The target is a DUF1320 domain-containing protein from Pseudomonadota.

Target sequence: MPYATYADLIDAHDEQYIIQLSDDNKDGIADPAVIAKAIASADADINARISNRFAVPLNPVPALATSLSSLLAIGILYSRRGMDKPDAVKEDVKAAHALLDRIGEGKANWGEASSPTADSTSLDVRMTSQTRVFDRTSLKGF

Starting binder: DDDDDDLTREELRRIFARYPRAGSPRMYRRLQQLFAALEALEADGDDPALARFLRRIINRLLRRLARRQREAQQQ

Here is the predicted structure of the unmutated complex.
Amino acid sequence: MPYATYADLIDAHDEQYIIQLSDDNKDGIADPAVIAKAIASADADINARISNRFAVPLNPVPALATSLSSLLAIGILYSRRGMDKPDAVKEDVKAAHALLDRIGEGKANWGEASSPTADSTSLDVRMTSQTRVFDRTSLKGF
Amino acid sequence: DDDDDDLTREELRRIFARYPRAGSPRMYRRLQQLFAALEALEADGDDPALARFLRRIINRLLRRLARRQREAQQQ
Repeated sequence: MPYATYADLIDAHDEQYIIQLSDDNKDGIADPAVIAKAIASADADINARISNRFAVPLNPVPALATSLSSLLAIGILYSRRGMDKPDAVKEDVKAAHALLDRIGEGKANWGEASSPTADSTSLDVRMTSQTRVFDRTSLKGF
Repeated sequence: DDDDDDLTREELRRIFARYPRAGSPRMYRRLQQLFAALEALEADGDDPALARFLRRIINRLLRRLARRQREAQQQ
């Protein structure tokens, strides 16, 4: 299962550049095969960095993994064309690799949004209500 | 965008609240997870560069939400 989709890439980067980097047949549309291959290569890079600690491929796919795959795939698209990467893309790739290395070493996590195992203690609910003034409506508005 | 990583987590949440219907459900789930990851990193306090990276990713997605809302209002 891919960690990202084309929609995830255009959320992370200007679609016009993604089309420019992937429109090998010159029809004005990003080639699906080029995009899929870039995502597959990004996912392989992620898997290589985390496989010591995690069963790969990841299932379910964490949202952070989707974001990292998107950024790495964008970097791959620039490299396949030999185009100069924008500085922001270079820095994103570097930071993504650093975060993946920390995850693979057990020094960072995937950032789970909920705490499904916290039900056994339930004391963490007290901390949430004391330190935050968020209501239930703000969570649903995401 | 020279100052993308200057916004705090709280400033980013305030911006996010302004665009409740501009994005897809997938995009909102992704933002929720990124905010959770950012909160965990900032609570640890031992890797501010990675926290800054997450703030930049979040800000980029929020700019995308703002663009989508502007485009919807012009149609």

Nothing here is measured: every structure and every effect on binding is a computed prediction.

## Variant 1

Problem: After Met27→Phe, Phe53→Met and Arg60→Tyr, does the binder attach better than the starting design?

Solution: No, it is predicted to attach less well. Originally, binder Met27 rests on target Asp11, Phe53 lies against target Leu68, Leu71, Asp92, Ala95 and Ala96, and Arg60 forms a salt bridge with that same Asp92. The variant cannot be placed reliably, so no single swap takes the blame. The starting design remains the parent, the best so far.

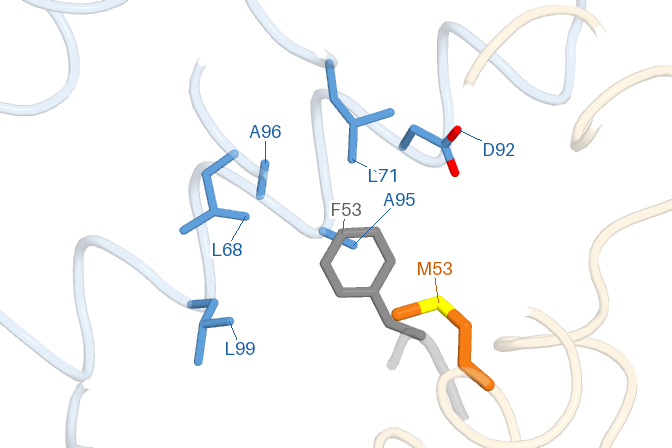
Phe53→Met is overlaid on the parent's pose near target Leu68, Leu71 and Ala95, with the old side chain gray, the new one orange and target residues blue. Only one of the repeated predictions is pictured each time, with dashes for its possible hydrogen bonds; the text counts only contacts that most of the models share.

## Variant 2

Problem: Do Gln33→Glu and Asp47→Ala give the target a stronger partner than the parent?

Solution: Yes, a far stronger one in the prediction, and both swaps carry forward. In binder helix 2, Glu33 keeps glutamine's contact with target Ala63 and adds a hydrogen bond to its backbone, while leaving Ala113. Binder loop residue Ala47 still touches target Arg102, without the aspartate's salt bridge. Binder Arg26 also loses its bridge to target Asp8. The new hydrogen bond may outweigh these losses, but neither swap is tested alone.

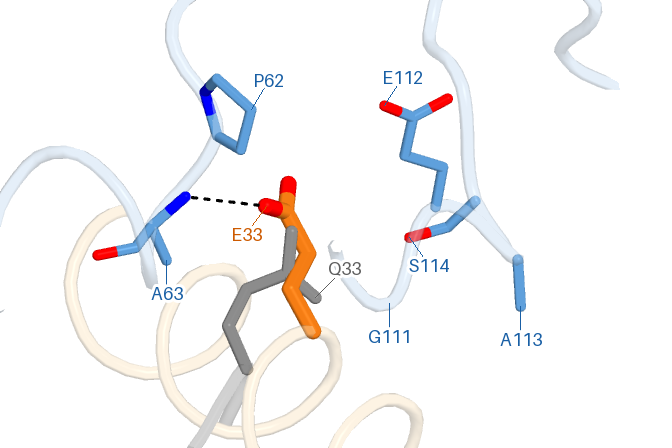
Gln33→Glu is shown with target Pro62, Ala63, Glu112 and Ala113.

## Variant 3

Problem: Would the Arg64→Lys variant be preferred over the parent for engaging the target?

Solution: No, neither is predicted to bind better, so the parent stays. This helix 3 position still touches target Asp11, but trades its salt bridge there for a hydrogen bond to the backbone of target Ile10, apparently an even exchange.

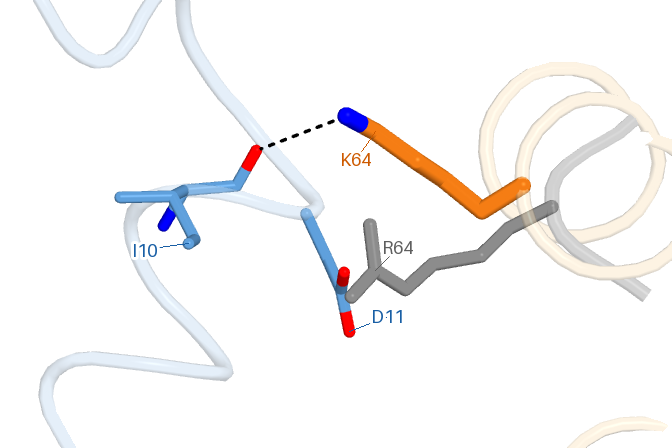
Arg64→Lys appears beside target Ile10 and Asp11.

## Variant 4

Problem: Can I order Leu50→Glu, Phe53→Leu and Arg64→Lys without losing binding?

Solution: Yes, binding is expected to improve, and this becomes the parent. In helix 3, Glu50 gives up target Ala95 but stays against Ala98, Leu99 and Arg102, whose positive charge may suit it. Leu53 keeps phenylalanine's contacts except target Leu68 and Leu99, and Lys64 again bonds to target Ile10. Binder Leu41 now reaches target Leu99, while binder Arg60 leaves target Asp92 for Ala12. Since Lys64 alone is neutral, the gain probably involves the other swaps.

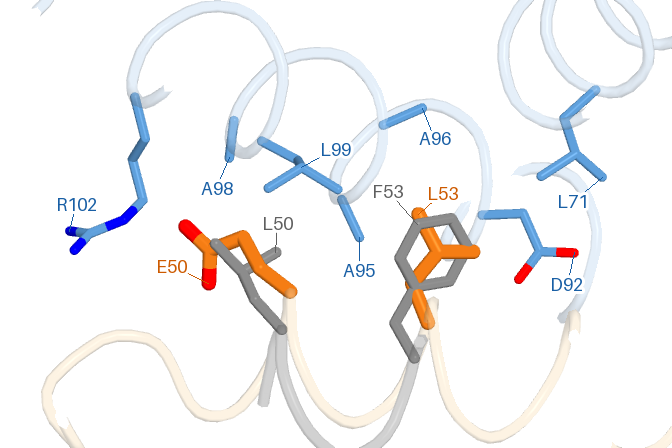
Phe53→Leu and Leu50→Glu are drawn with target Leu71, Ala95, Leu99 and Arg102.

## Variant 5

Problem: Does Leu34→Ile hurt or help binding?

Solution: It is predicted to hurt, and is dropped. Both side chains reach from helix 2 to target Ala63 and Leu64, but the binder repositions, bringing its Arg30 to target Ser67 and its Leu54 to target Leu99. These gains do not explain the loss; perhaps isoleucine's branching near the backbone fits less well.

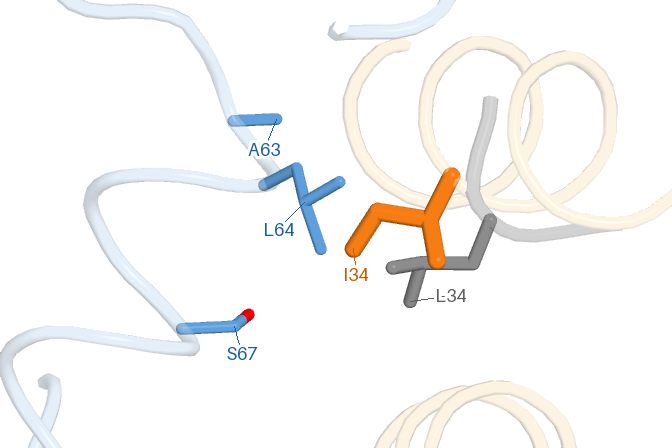
Leu34→Ile is shown with target Ala63, Leu64 and Ser67.

## Variant 6

Problem: Could you say whether the binder attaches better after Arg30→Val?

Solution: No, modelled attachment is far weaker, and the parent stands. Valine keeps this helix 2 position on target Ala63 but cannot form arginine's salt bridge with target Asp8. The binder moves, and its Glu33 loses the backbone hydrogen bond, suggesting that Arg30 helps hold the helix in place.

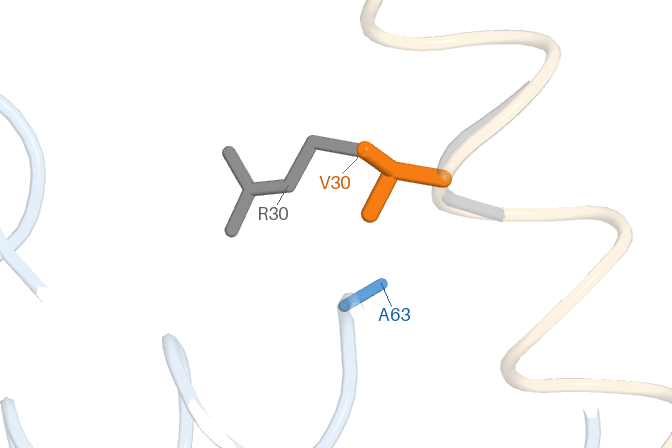
Arg30→Val appears by target Ala63, with the parent overlaid on the new pose.

## Variant 7

Problem: Could you check whether Met27→Phe and Leu34→Phe make a stronger partner?

Solution: They make a weaker one by prediction, so neither is kept. Met27 only grazes target Asp11, and Phe27 finds no lasting contact. Phe34 still meets target Ala63 and Leu64, but the binder shifts, parting its Arg30 from target Asp8 and its Glu33 from target Ala63. The added bulk may displace helix 2.

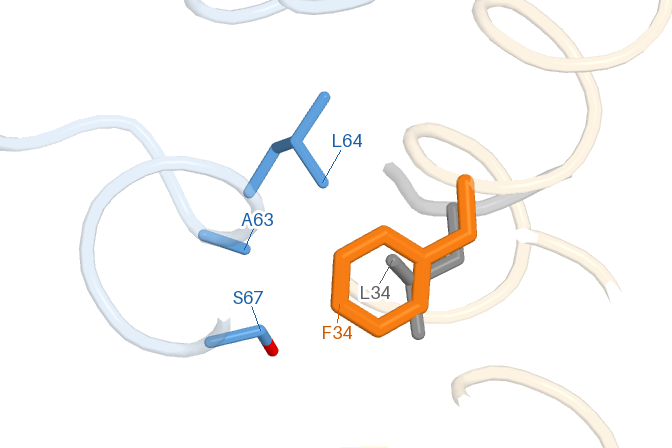
Leu34→Phe is shown near target Ala63, Leu64 and Ser67, with the parent overlaid on the new pose.

## Variant 8

Problem: Would Gln32→Phe be preferred over the parent?

Solution: No, the parent is predicted to bind better and is retained. Gln32, in helix 2, just brushes target Ala113, and phenylalanine makes no consistent contact. The binder settles differently, but the contacts do not show why it fares worse.

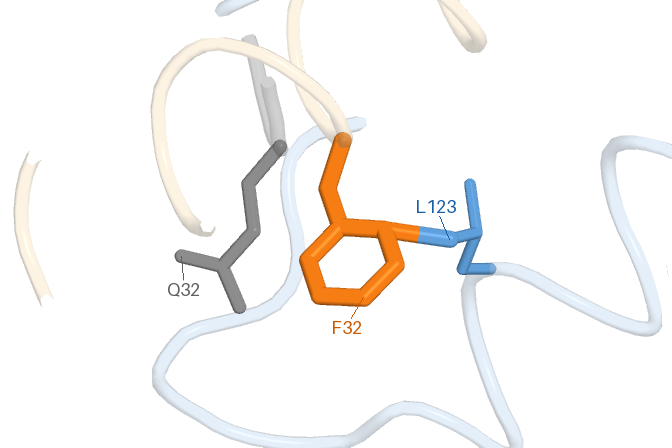
Gln32→Phe is drawn with target Leu123, with the parent overlaid on the new pose.

## Variant 9

Problem: Can I order Arg29→Lys, Glu33→Ile and Leu41→Val without worrying about binding?

Solution: No, predicted binding drops sharply, and the swaps are discarded. All lie in helix 2. Arg29 has no regular partner, whereas Glu33 bonds to target Ala63 and Leu41 touches target Leu99. Isoleucine's side chain cannot hydrogen-bond and valine has less reach, so either could matter, but no dependable pose emerges to show it.

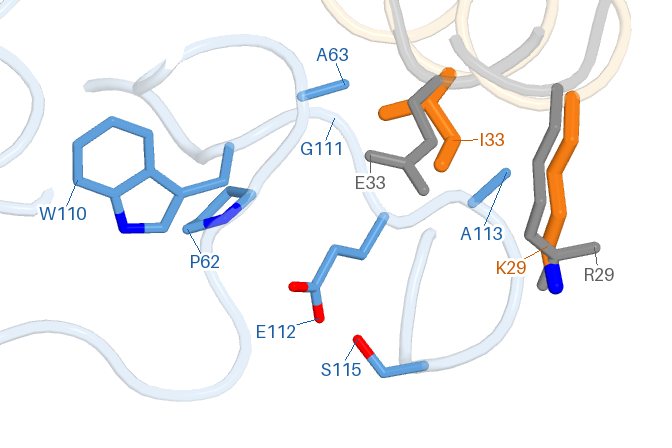
Glu33→Ile and Arg29→Lys appear with target Pro62, Ala63 and Glu112.

## Variant 10

Problem: Does Leu53→Arg help or hurt?

Solution: It hurts predicted binding greatly, so leucine stays. Leu53 nestles among target Leu71, Asp92, Ala95 and Ala96, while the arginine variant finds no convincing placement. A long, charged side chain probably suits this mostly nonpolar patch poorly, despite the nearby aspartate.

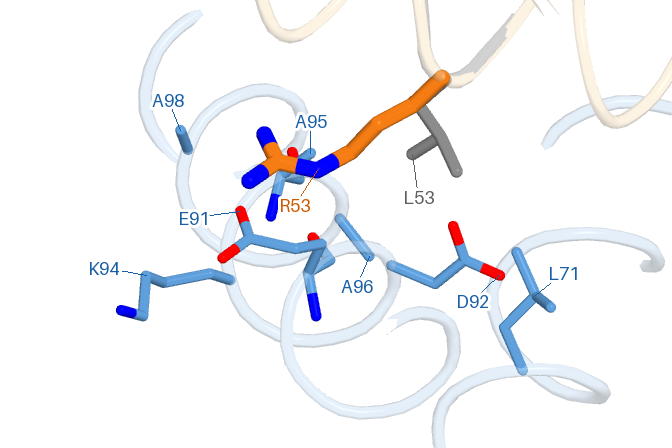
Leu53→Arg is overlaid on the parent's pose near target Leu71, Asp92, Ala95 and Ala96.

## Variant 11

Problem: After Arg29→Thr, does the binder attach better?

Solution: No, it is predicted to attach about as before, and the parent is unchanged. Neither side chain engages the target steadily, which may be why this helix 2 position tolerates the swap.

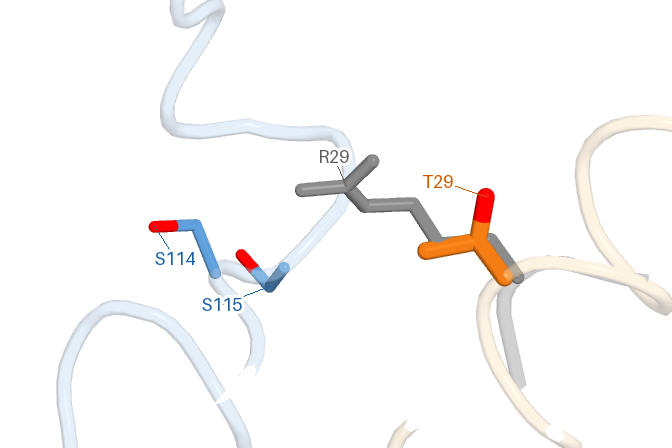
Arg29→Thr is shown with target Ser114 and Ser115.

## Variant 12

Problem: Do Leu34→Ser, Ala36→Phe and Arg68→His give the target a stronger partner?

Solution: No, the computed partner is far weaker and is set aside. Small, polar Ser34 loses target Ala63 and Leu64, and His68, in helix 3, loses the salt bridge to target Asp11. Phe36 keeps target Gly111 and adds Ala113. The binder moves, gaining some contacts but breaking the bridge from its Asp46 to target Arg102. Lost packing and lost charge pairs may both contribute.

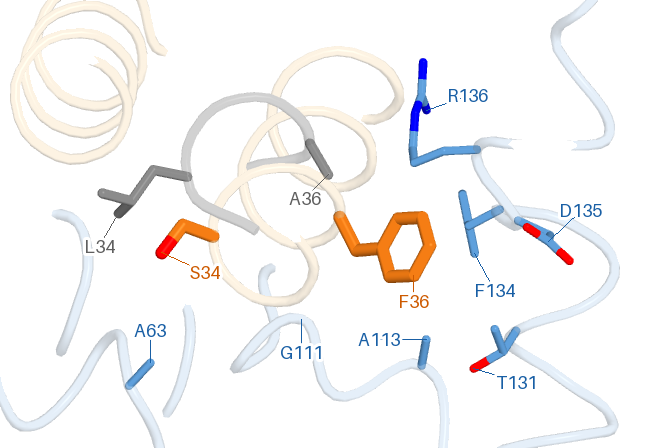
Ala36→Phe and Leu34→Ser are drawn with target Ala63, Gly111 and Ala113.

## Variant 13

Problem: Would a variant with Asp1→Ser and Ala49→Arg be preferred over the parent?

Solution: Yes, it is predicted to bind better and becomes the parent. The binder's first residue has no stable contact either way. In helix 3, Arg49 rests against target Ala95, which alanine scarcely reaches. The longer side chain is a plausible cause, though both swaps also make the binder's net charge more positive.

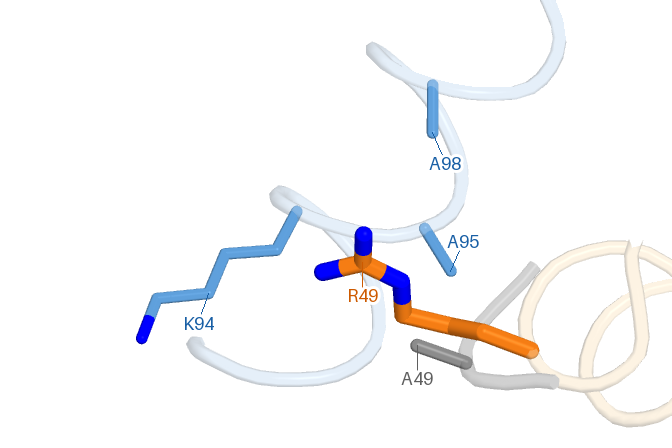
Ala49→Arg appears beside target Lys94, Ala95 and Ala98.

## Variant 14

Problem: Can I order Pro20→Gly without losing binding?

Solution: Yes, binding is expected to improve, and the swap is kept. This loop position makes no lasting target contact before or after. Elsewhere, binder Arg30 gains a hydrogen bond to target Ser67, while binder Arg60 loses one to the backbone of target Ala12. A more flexible loop may let helix 2 seat better.

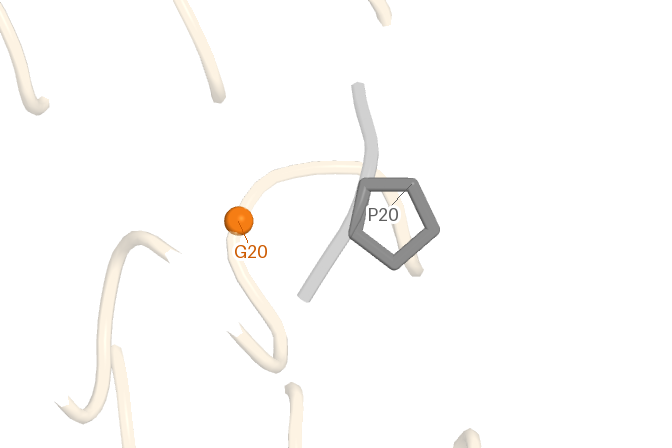
Pro20→Gly is shown with the parent overlaid on the new pose and no target residue near enough to draw.

## Variant 15

Problem: Does Arg30→Leu hurt or help binding?

Solution: It hurts badly in the prediction, so arginine stays. Leucine still touches target Ala63 but forfeits the salt bridge to Asp8 and the hydrogen bond to Ser67. The binder shifts and its Arg26 takes up target Asp8, apparently without making up the loss.

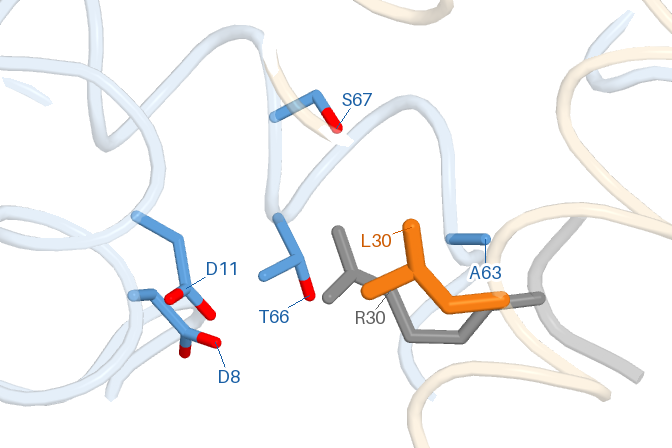
Arg30→Leu is drawn with target Asp8, Ala63 and Ser67.

## Variant 16

Problem: Does the binder attach better when Arg30→Leu comes with Ala37→Val?

Solution: No, it is modelled to attach far less well than the parent, which stands. Leu30 again lacks arginine's polar contacts. In helix 2, Val37 presses on target Leu64, which alanine only skims. As the binder moves, its Ala36 leaves target Gly111 and its Asp46 leaves target Arg102. Extra nonpolar contact seems no substitute for the arginine.

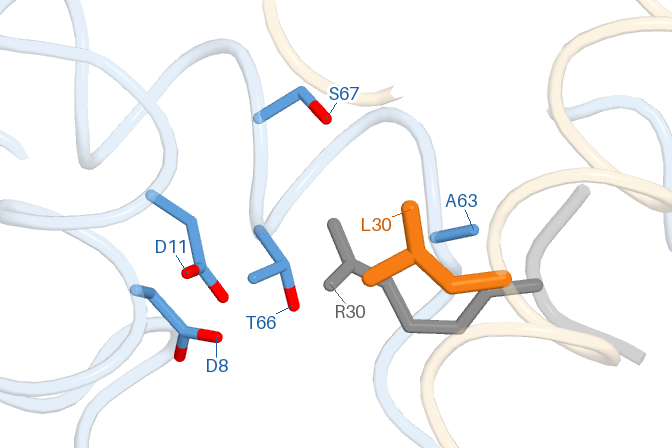
Arg30→Leu appears with target Asp8, Asp11, Ala63 and Ser67.

## Variant 17

Problem: Do Arg13→Glu, Arg30→Leu and Leu34→Asn make a stronger partner?

Solution: No, a much weaker one is predicted, and none is kept. Glu13, in helix 1, gains only a faint touch on target Gln130. Leu30 retains just target Ala63, with binder Arg26 again bridging to target Asp8 in an altered pose. Asn34 trades packing on target Ala63 and Leu64 for a hydrogen bond to Ser67. Leu30 alone causes a large loss, so the others' effects are unclear.

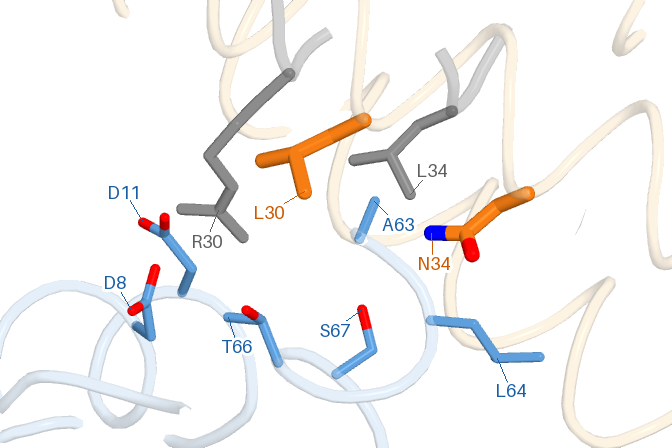
Arg30→Leu and Leu34→Asn are shown with target Asp8, Ala63, Leu64 and Ser67.

## Variant 18

Problem: Would Arg30→Glu, Asp46→Gln and Glu50→Ile together be preferred over the parent?

Solution: No, the parent is predicted to bind better and stays. Glu30 leaves target Asp8 and Ser67, perhaps repelled by the aspartate, to touch Pro62 and hydrogen-bond to the Ala63 backbone. Binder loop residue Gln46 and helix 3 residue Ile50 both lose target Arg102. In the rearranged complex, binder Glu33 and Leu34 come off target Ala63, though new contacts, including binder Arg29 bridging to target Glu112, may cushion the loss.

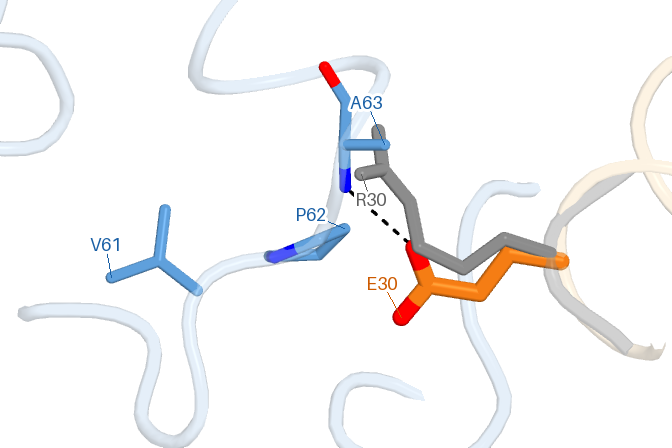
Arg30→Glu appears near target Val61, Pro62 and Ala63, with the parent overlaid on the new pose.

## Variant 19

Problem: Can I order Glu33→Ser, Ala37→Asn and Arg60→Pro without losing binding?

Solution: No, binding is expected to fall steeply, so the parent is retained. The binder shifts, with Ser33 bonding to the backbone of target Gly111 instead of Ala63, and Asn37 turning a glancing contact with target Asn109 into a backbone hydrogen bond. Pro60 loses the salt bridge to target Asp92 and may kink helix 3, though its share cannot be separated.

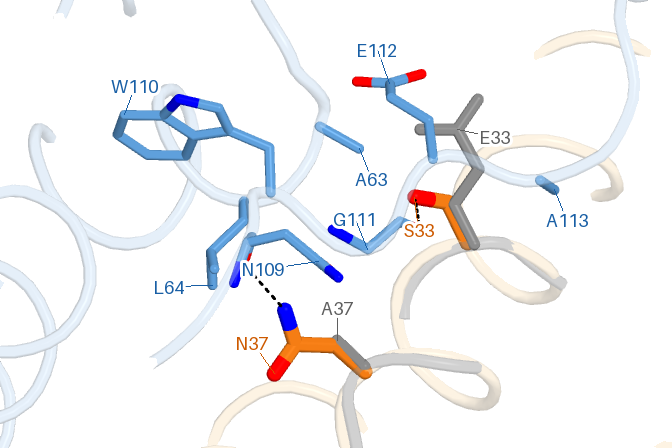
Glu33→Ser and Ala37→Asn are drawn near target Ala63, Asn109 and Gly111, with the parent overlaid on the new pose.

## What this target wants

The best design is variant 14, predicted to bind far better than the start. It carries Asp1→Ser, Pro20→Gly, Gln33→Glu, Asp47→Ala, Ala49→Arg, Leu50→Glu, Phe53→Leu and Arg64→Lys.

Final binder: SDDDDDLTREELRRIFARYGRAGSPRMYRRLQELFAALEALEADGDAPREARLLRRIINRLLRKLARRQREAQQQ

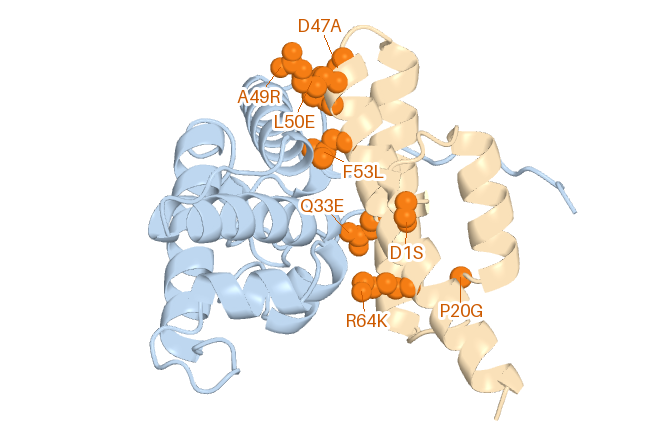
The final complex shows the target in pale blue and the binder in pale orange, with side chains that differ from the start as orange spheres.

On binder helix 2, the predictions favor arginine at 30 to reach target Asp8 and Ser67, glutamate at 33 to bond to the target's Ala63 backbone, and leucine at 34 against target Ala63 and Leu64. Single swaps support Arg30 and Leu34, while Glu33 is only tested in combinations.

On helix 3, they favor a nonpolar center, with binder Leu53 and Ile57 on target Leu71. Charged side chains surround it: binder Arg56 and Arg60 pair with target Asp92, binder Asp44, Asp46 and Glu50 gather at target Arg102, and binder Arg49 reaches target Ala95. Away from the interface, glycine is favored over proline at binder position 20.

The predictions argue against giving the binder a nonpolar residue at 30, arginine at 53, phenylalanine at 32, or even the closely related isoleucine at 34. They also suggest caution with swaps that reposition the binder, since those variants fare worse even when they gain new contacts.